The starting design was a 71-residue minibinder that laid two helices and their connecting loop against a deazaflavin-dependent oxidoreductase of the nitroreductase family, from Actinomycetes.

Target sequence: MSTASTDKYRRKVNTANKIVTRLQRIGIAFGPMQLLTVRGRRTGRLLTFPIAVNELSGGRYIVQAFPKAAWVVNARAADTVTLTRGRKRATARLVEIPVHERHSVLSELVDTSPASVGKRFVTTGLADLPTPDGVAAAANRIAVFRVEPA

Starting binder: DEEKELIKEIAKEAIKEAEEIMEFLIEIFQVRQQQEDNDDPKLNKKYYDQYQLAAAIKTISEAILLLLDSQ

The predicted pose of the binder on its target:
């Protein structure tokens, strides 16, 4: 009874999924999310997890979004990391930005991102206010790394 | 004309649903970033792939709206 309408919708969704899957297989990726692979400082094992790589006016940046994030400690200890976007893999260096350079990066990140980004810094306890200036005022609590070719 | 407006409505709904999925996955990514010893790369890859699917649906749907509005 409702199966004919449901089957038509399901076939449209399945076709769209095939197209998107084929785009992903040839290396086309969407949005800022990449997979970061970094060696764990305590265990020596490679850890792979999703993280945003933000393209801003000064380059590409990865930003601490949660207090006491383990990846920050590992990033500081690592000579190189691997970033994977879709099927493309690249070796990179993560260069930690000193506090005084973080202000403009954090302000631009929040100003050019959806409102939920600034709000997340408040929700996680890193910032007191979700505005560009409010998050930038928390620069000493928010690690920022520039992504550079290795 | 009626089909054009239906297509626009479907695209707007797809964008909304994709954005909700992407917001949910971003919260999961933040949790996965905290864990040093509980990595589970297969699960992290699965979440990454789901995010990419949602982002692609959003992008394609936005392109459809742009094309229909330019007519």
């Amino acid at each position: 009874m409702s199966t004919a309408s449901t089957d038509k919708y399901r076939r449209k969704v399945n076709t769209a999924n095939k197209i998107v899957t084929r785009l992903q297989r040839i290396g086309i990726a969407f949005g800022p999310m990449q997979l970061l692979t970094v060696r764990g400082r305590r265990t020596g094992r490679l850890l792979t997890f999703p993280i945003a790589v933000n393209e801003l006016s000064g380059g590409r940046y990865i930003v601490q979004a949660f207090p006491k994030a383990a990846w920050v400690v590992n990033a500081r200890a690592a000579d190189t990391v691997t970033l994977t976007r879709g099927r493309k893999r690249a070796t990179a260096r993560l260069v930690e930005i000193p506090v005084h350079e973080r202000h403009s990066v954090l302000s631009e990140l929040v100003d050019t991102s959806p409102a939920s980004v600034g709000k997340r810094f408040v929700t996680t306890g890193l910032a007191d206010l979700p505005t560009p200036d409010g998050v930038a005022a928390a620069a000493n609590r928010i690690a920022v790394f520039r992504v550079e070719p290795a | 004309d009626e089909e054009k407006e239906l297509i626009k409505e479907i695209a707007k709904e797809a964008i909304k649903e994709a954005e909700e999925i992407m917001e949910f996955l971003i919260e999961i990514f933040q949790v996965r970033q905290q864990q040093e010893d509980n990595d589970d790369p297969k699960l992290n890859k699965k979440y990454y792939d789901q995010y990419q699917l949602a982002a692609a649906i959003k992008t394609i749907s936005e392109a459809i709206l742009l094309l229909l509005d330019s007519q």

All structures and binding effects described here were computed, and none was measured.

On the binder's first helix, E23 formed a salt bridge with target R120, F29 rested on target M33 and P50, and Q33 lay against target F49, I51 and W71. The second helix set Y48 and Y51 against target M33 and covered target F30 with Q52, A55, A56 and T59. Each candidate was made from, and compared with, the best design so far, called the parent.

The first mutation, Y48M, was predicted to weaken binding. The tyrosine had covered target M33, Q34 and L35 and hydrogen-bonded to the backbone of G86. The mutant could not be placed reliably, but methionine has neither the flat ring nor the hydroxyl, which may explain the loss.

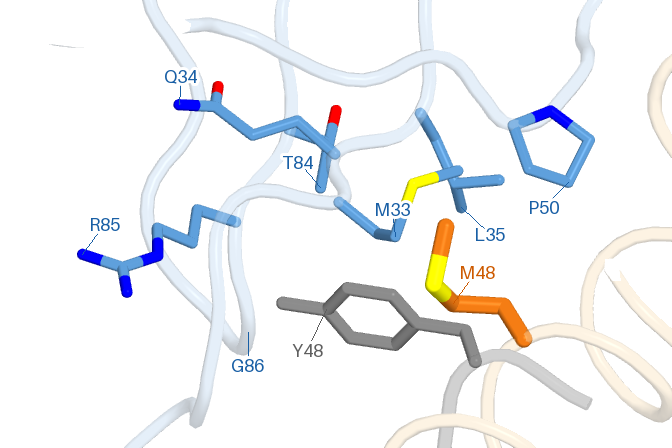
Y48M is shown by target M33, Q34, L35 and G86, with the old side chain gray, the new one orange and target residues blue. Here and below, any dashes link polar atoms that lie close in one sampled model; the text counts only contacts that most of the models share.

Given D37E and D39E together, the binder was predicted to bind about as well as the parent. Loop position 37 traded a glancing contact with target T43 for one with L47, and the longer E39 reached L47 where aspartate had found no steady partner. Both mutations kept the charge, and neither was carried forward.

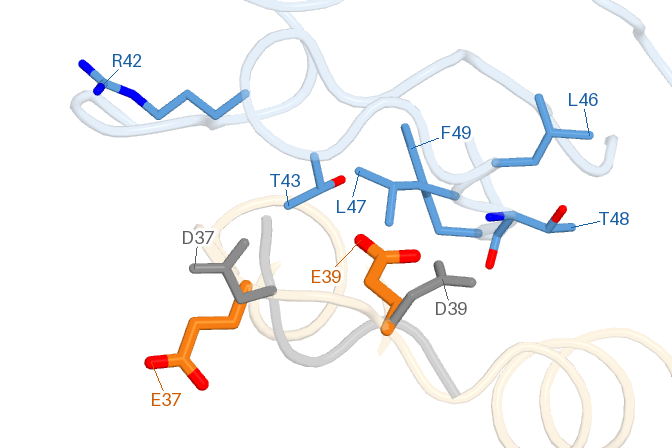
D37E and D39E are shown near target R42, T43 and L47.

Relative to the parent, R32L with Q34F left the modelled association essentially unchanged. L32 brushed target F49 and P50, where arginine had grazed only F49, and position 34 moved from target F66 to K68. The mutations could have been individually neutral or could have offset each other, and the parent stayed.

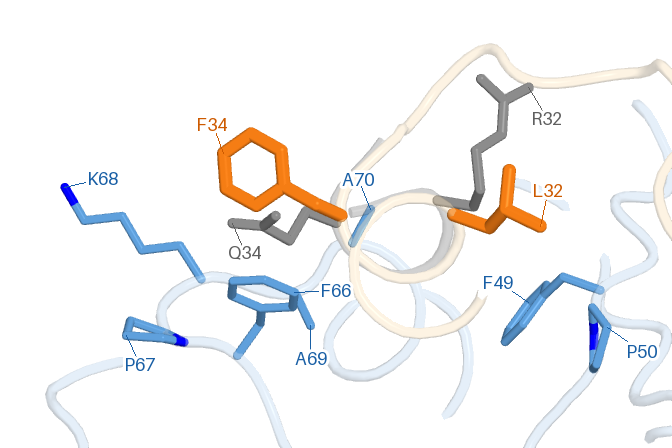
R32L and Q34F appear with target F49, P50, F66 and K68.

Adding P41R was expected to make little difference. Proline, early in the second helix, had only skimmed target T48, whereas arginine lay against L46 and T48 and hydrogen-bonded to the L46 backbone. The cost of ordering a flexible side chain may have cancelled that gain, and proline was retained.

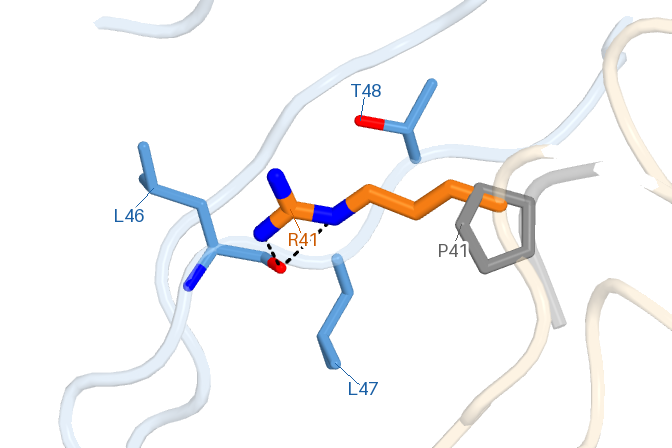
P41R is drawn beside target L46, L47 and T48.

F29L with N44F gave a binder predicted to be poorer than the parent. F29 had sat on target M33 and P50, while N44 touched F49 and P50 and hydrogen-bonded to the T48 backbone. No dependable pose emerged, so the lost ring, the lost amide or the added bulk could each have been responsible.

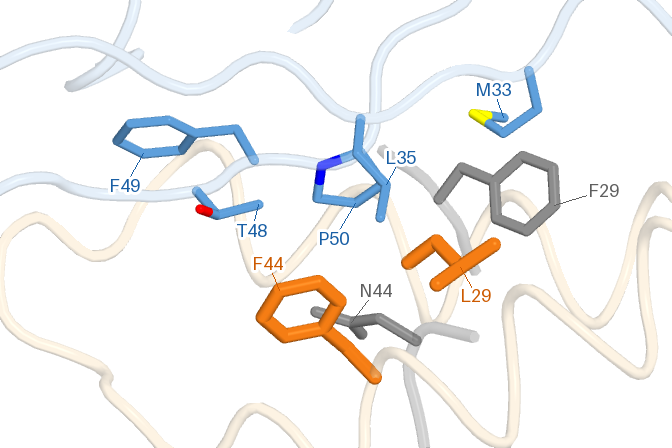
F29L and N44F are shown with target M33, T48, F49 and P50.

The I26K and Y48N mutations sharply reduced predicted affinity. I26 had leaned on target R120, where a lysine would bring like charges together, and asparagine is too small to cover the tyrosine's patch. Both explanations remained inferences, because the mutations came together and the complex was uncertain.

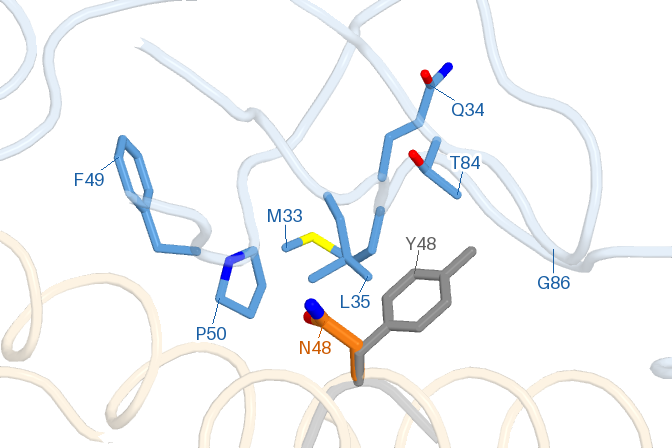
Y48N is overlaid on the parent's pose near target M33, L35 and G86.

The effect of E27D with D39N was stronger predicted binding. Neither original residue had a steady partner. D27 now formed a salt bridge with target R120, while N39 lay on L47 and hydrogen-bonded to the T48 backbone. Binder Q33 also gained hydrogen bonds to target A70 and W71. A second carboxylate suits an arginine, and an amide can both donate to and accept from a backbone, so either mutation could have helped. This candidate became the parent.

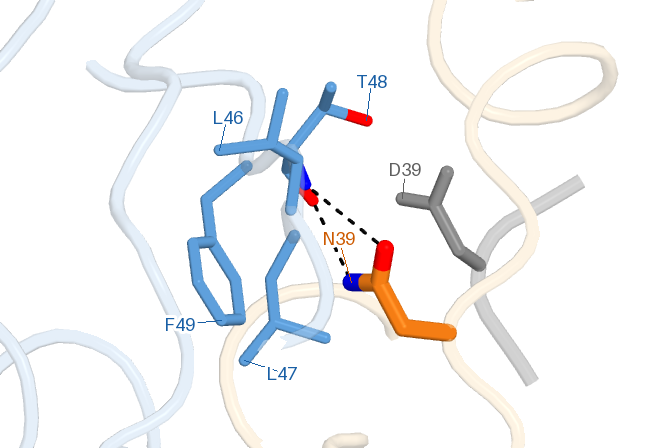
D39N is drawn alongside target L47 and T48.

With E3L, the binder was expected to bind much as the new parent did. Neither side chain made steady contact with the target from this end of the first helix, and the mutation was not kept.

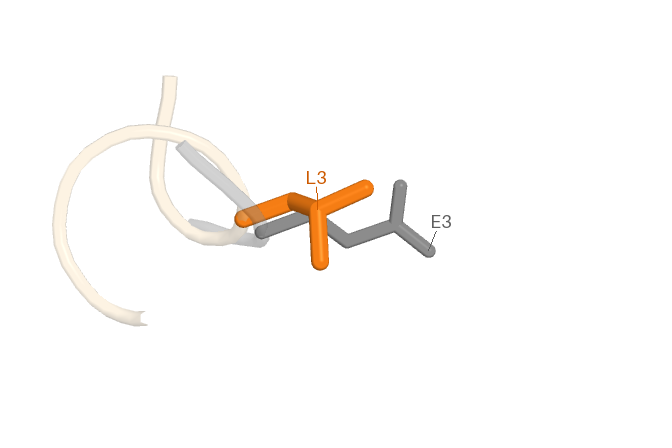
E3L is shown with the parent laid onto the candidate's pose and no target residue close enough to draw.

Relative to the parent, Y48D with Q52L greatly weakened the computed association. Besides removing the tyrosine, this took away a glutamine that lay on target A29 and F30 and hydrogen-bonded to the backbone of F30 and M33, which a leucine side chain cannot do. The binding mode was unresolved, as in every candidate lacking Y48.

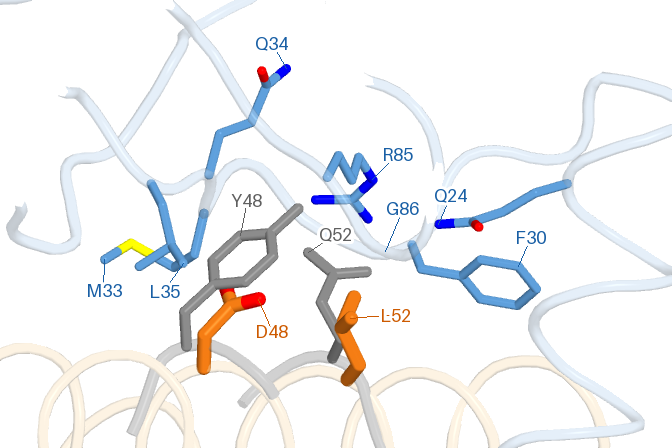
Y48D and Q52L appear among target F30, M33, L35 and G86.

Adding Q34V was predicted to make binding weaker. The binder's glutamine had rested against target F66, while valine only skirted P67 through A70. The short, branched side chain probably lacked the reach to keep that contact.

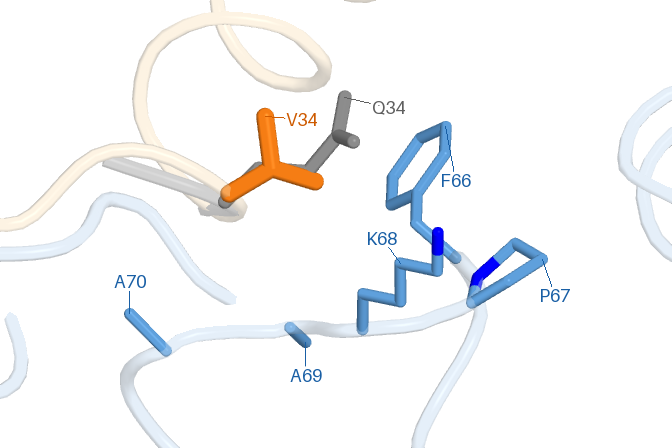
Q34V is shown beside target F66 through A70.

F29Y was likewise expected to make a poorer binder. The ring still lay on target M33 and P50, so the local contacts did not explain the result. One possibility is that the added hydroxyl was poorly accommodated on this nonpolar patch.

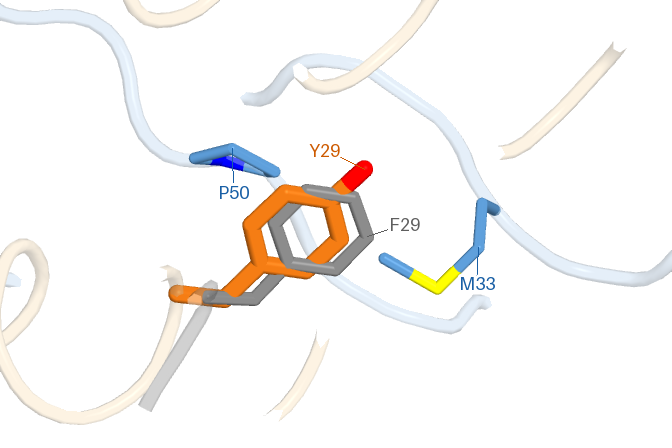
F29Y is drawn with target M33 and P50.

The Q30L and A56G mutations together enhanced predicted affinity. In the parent, Q30 had only loose contact with target A65, F66, R120 and T124, whereas leucine settled against A65 and R120. Glycine at 56 gave up most of alanine's contact with target V20 and F30. Better nonpolar packing at 30 seemed the likelier cause, though neither mutation was tested alone. Both passed into the new parent.

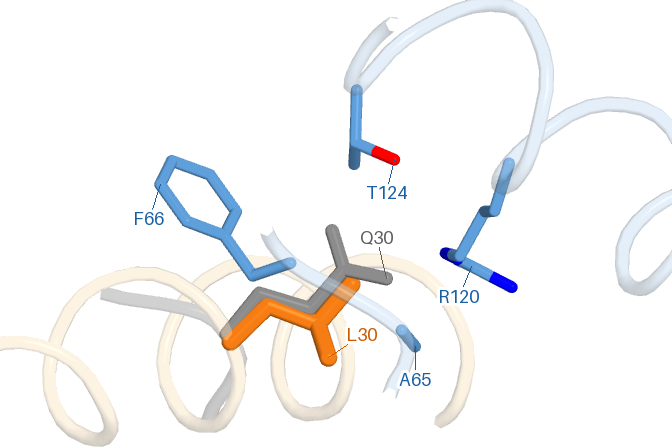
Q30L appears among target A65, F66, R120 and T124.

E23Q was expected to weaken binding. Glutamate had hydrogen-bonded to target S116 and formed a salt bridge with R120, while glutamine managed only a hydrogen bond to R120. Since the two are nearly the same size, this pointed to the charge.

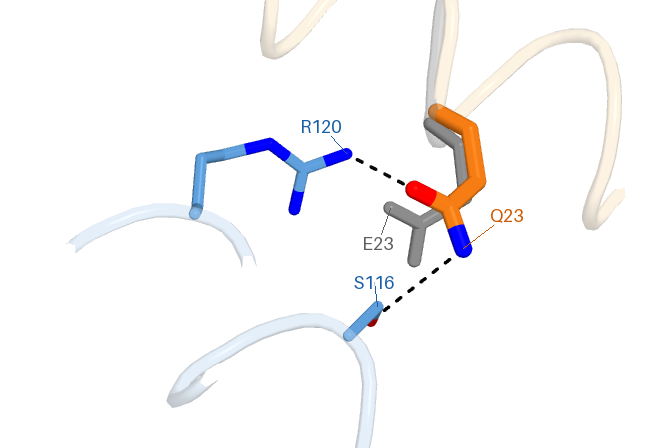
E23Q is shown with target S116 and R120.

Given E23D and L30M, the binder was predicted to bind worse. Aspartate kept the salt bridge to target R120 but lost S116, presumably for lack of length. Methionine kept target A65 but exchanged R120 for F66. Either change could have carried the cost.

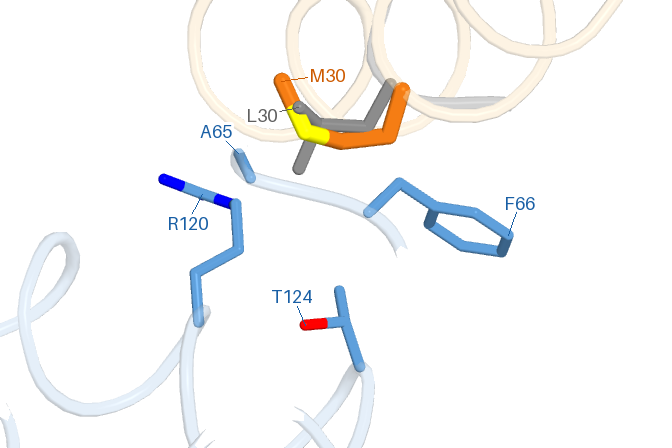
L30M is drawn near target A65, F66 and R120.

Relative to the parent, R32F with Y51D severely weakened the modelled association. R32 had hardly engaged target F49, whereas Y51 had lain on M33. Putting a carboxylate beside that methionine was a plausible cause, but the candidate could not be placed with confidence, and the phenylalanine may also have contributed.

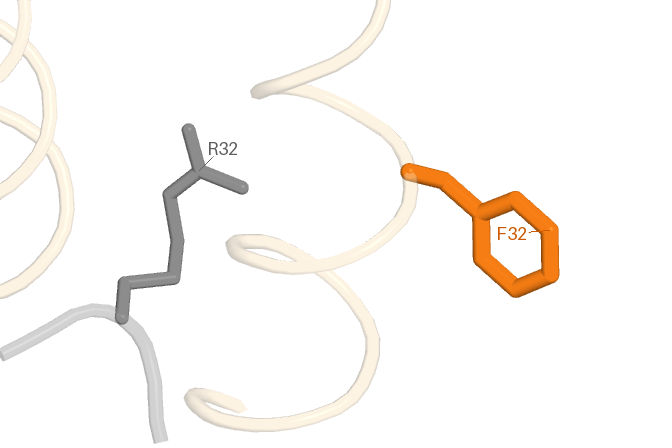
R32F is overlaid on the parent's pose, with no target residue near enough to draw.

R32L alone gave a binder predicted to be far better than the parent, and it was kept. In place of arginine's slight contact with target F49, leucine packed against P50, a nonpolar ring well suited to it. Binder I26 also gained target M33 and binder Q33 added a backbone hydrogen bond with W71, although A55 lost target F30. The same mutation had shown no benefit alongside Q34F, perhaps because that partner masked it or because the parent was different.

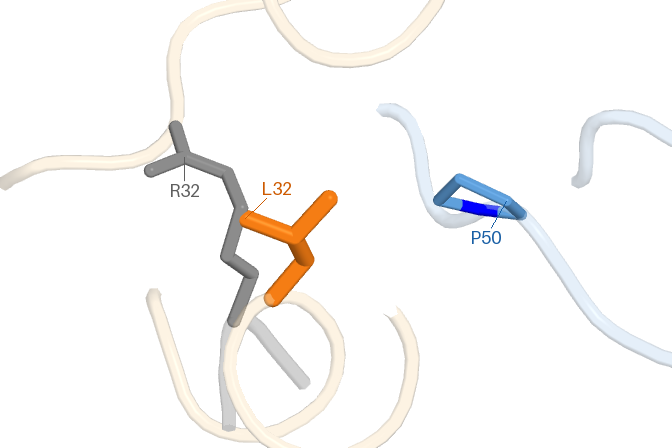
R32L is shown next to target P50.

That candidate was the best overall. It carried E27D, Q30L, R32L, D39N and A56G, and was predicted to bind far better than the starting design.

Final binder: DEEKELIKEIAKEAIKEAEEIMEFLIDIFLVLQQQEDNNDPKLNKKYYDQYQLAAGIKTISEAILLLLDSQ

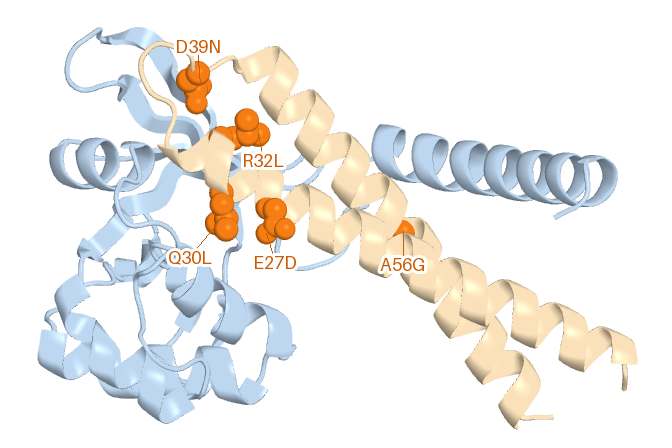
The final complex is shown with the target pale blue, the binder pale orange and the side chains that differ from the start as orange spheres.

For this target, the predictions favored nonpolar cover over M33 and P50, supplied by binder I26, F29, L32 and the rings of Y48 and Y51. Around target R120 they favored acids, especially a glutamate at 23 that also reached S116. D27 and L30 sat nearby, though each was supported only as part of a pair. Binder amides Q33, N39, N44 and Q52 hydrogen-bonded to the target's backbone, and binder Q34 reached target F66.

The predictions argued against replacing Y48, neutralizing E23, adding a hydroxyl to F29 or shortening binder Q34 to valine. Less directly, they disfavored acids at 48 and 51. New contacts at the rim, such as those of E39 and R41, brought no clear predicted gain.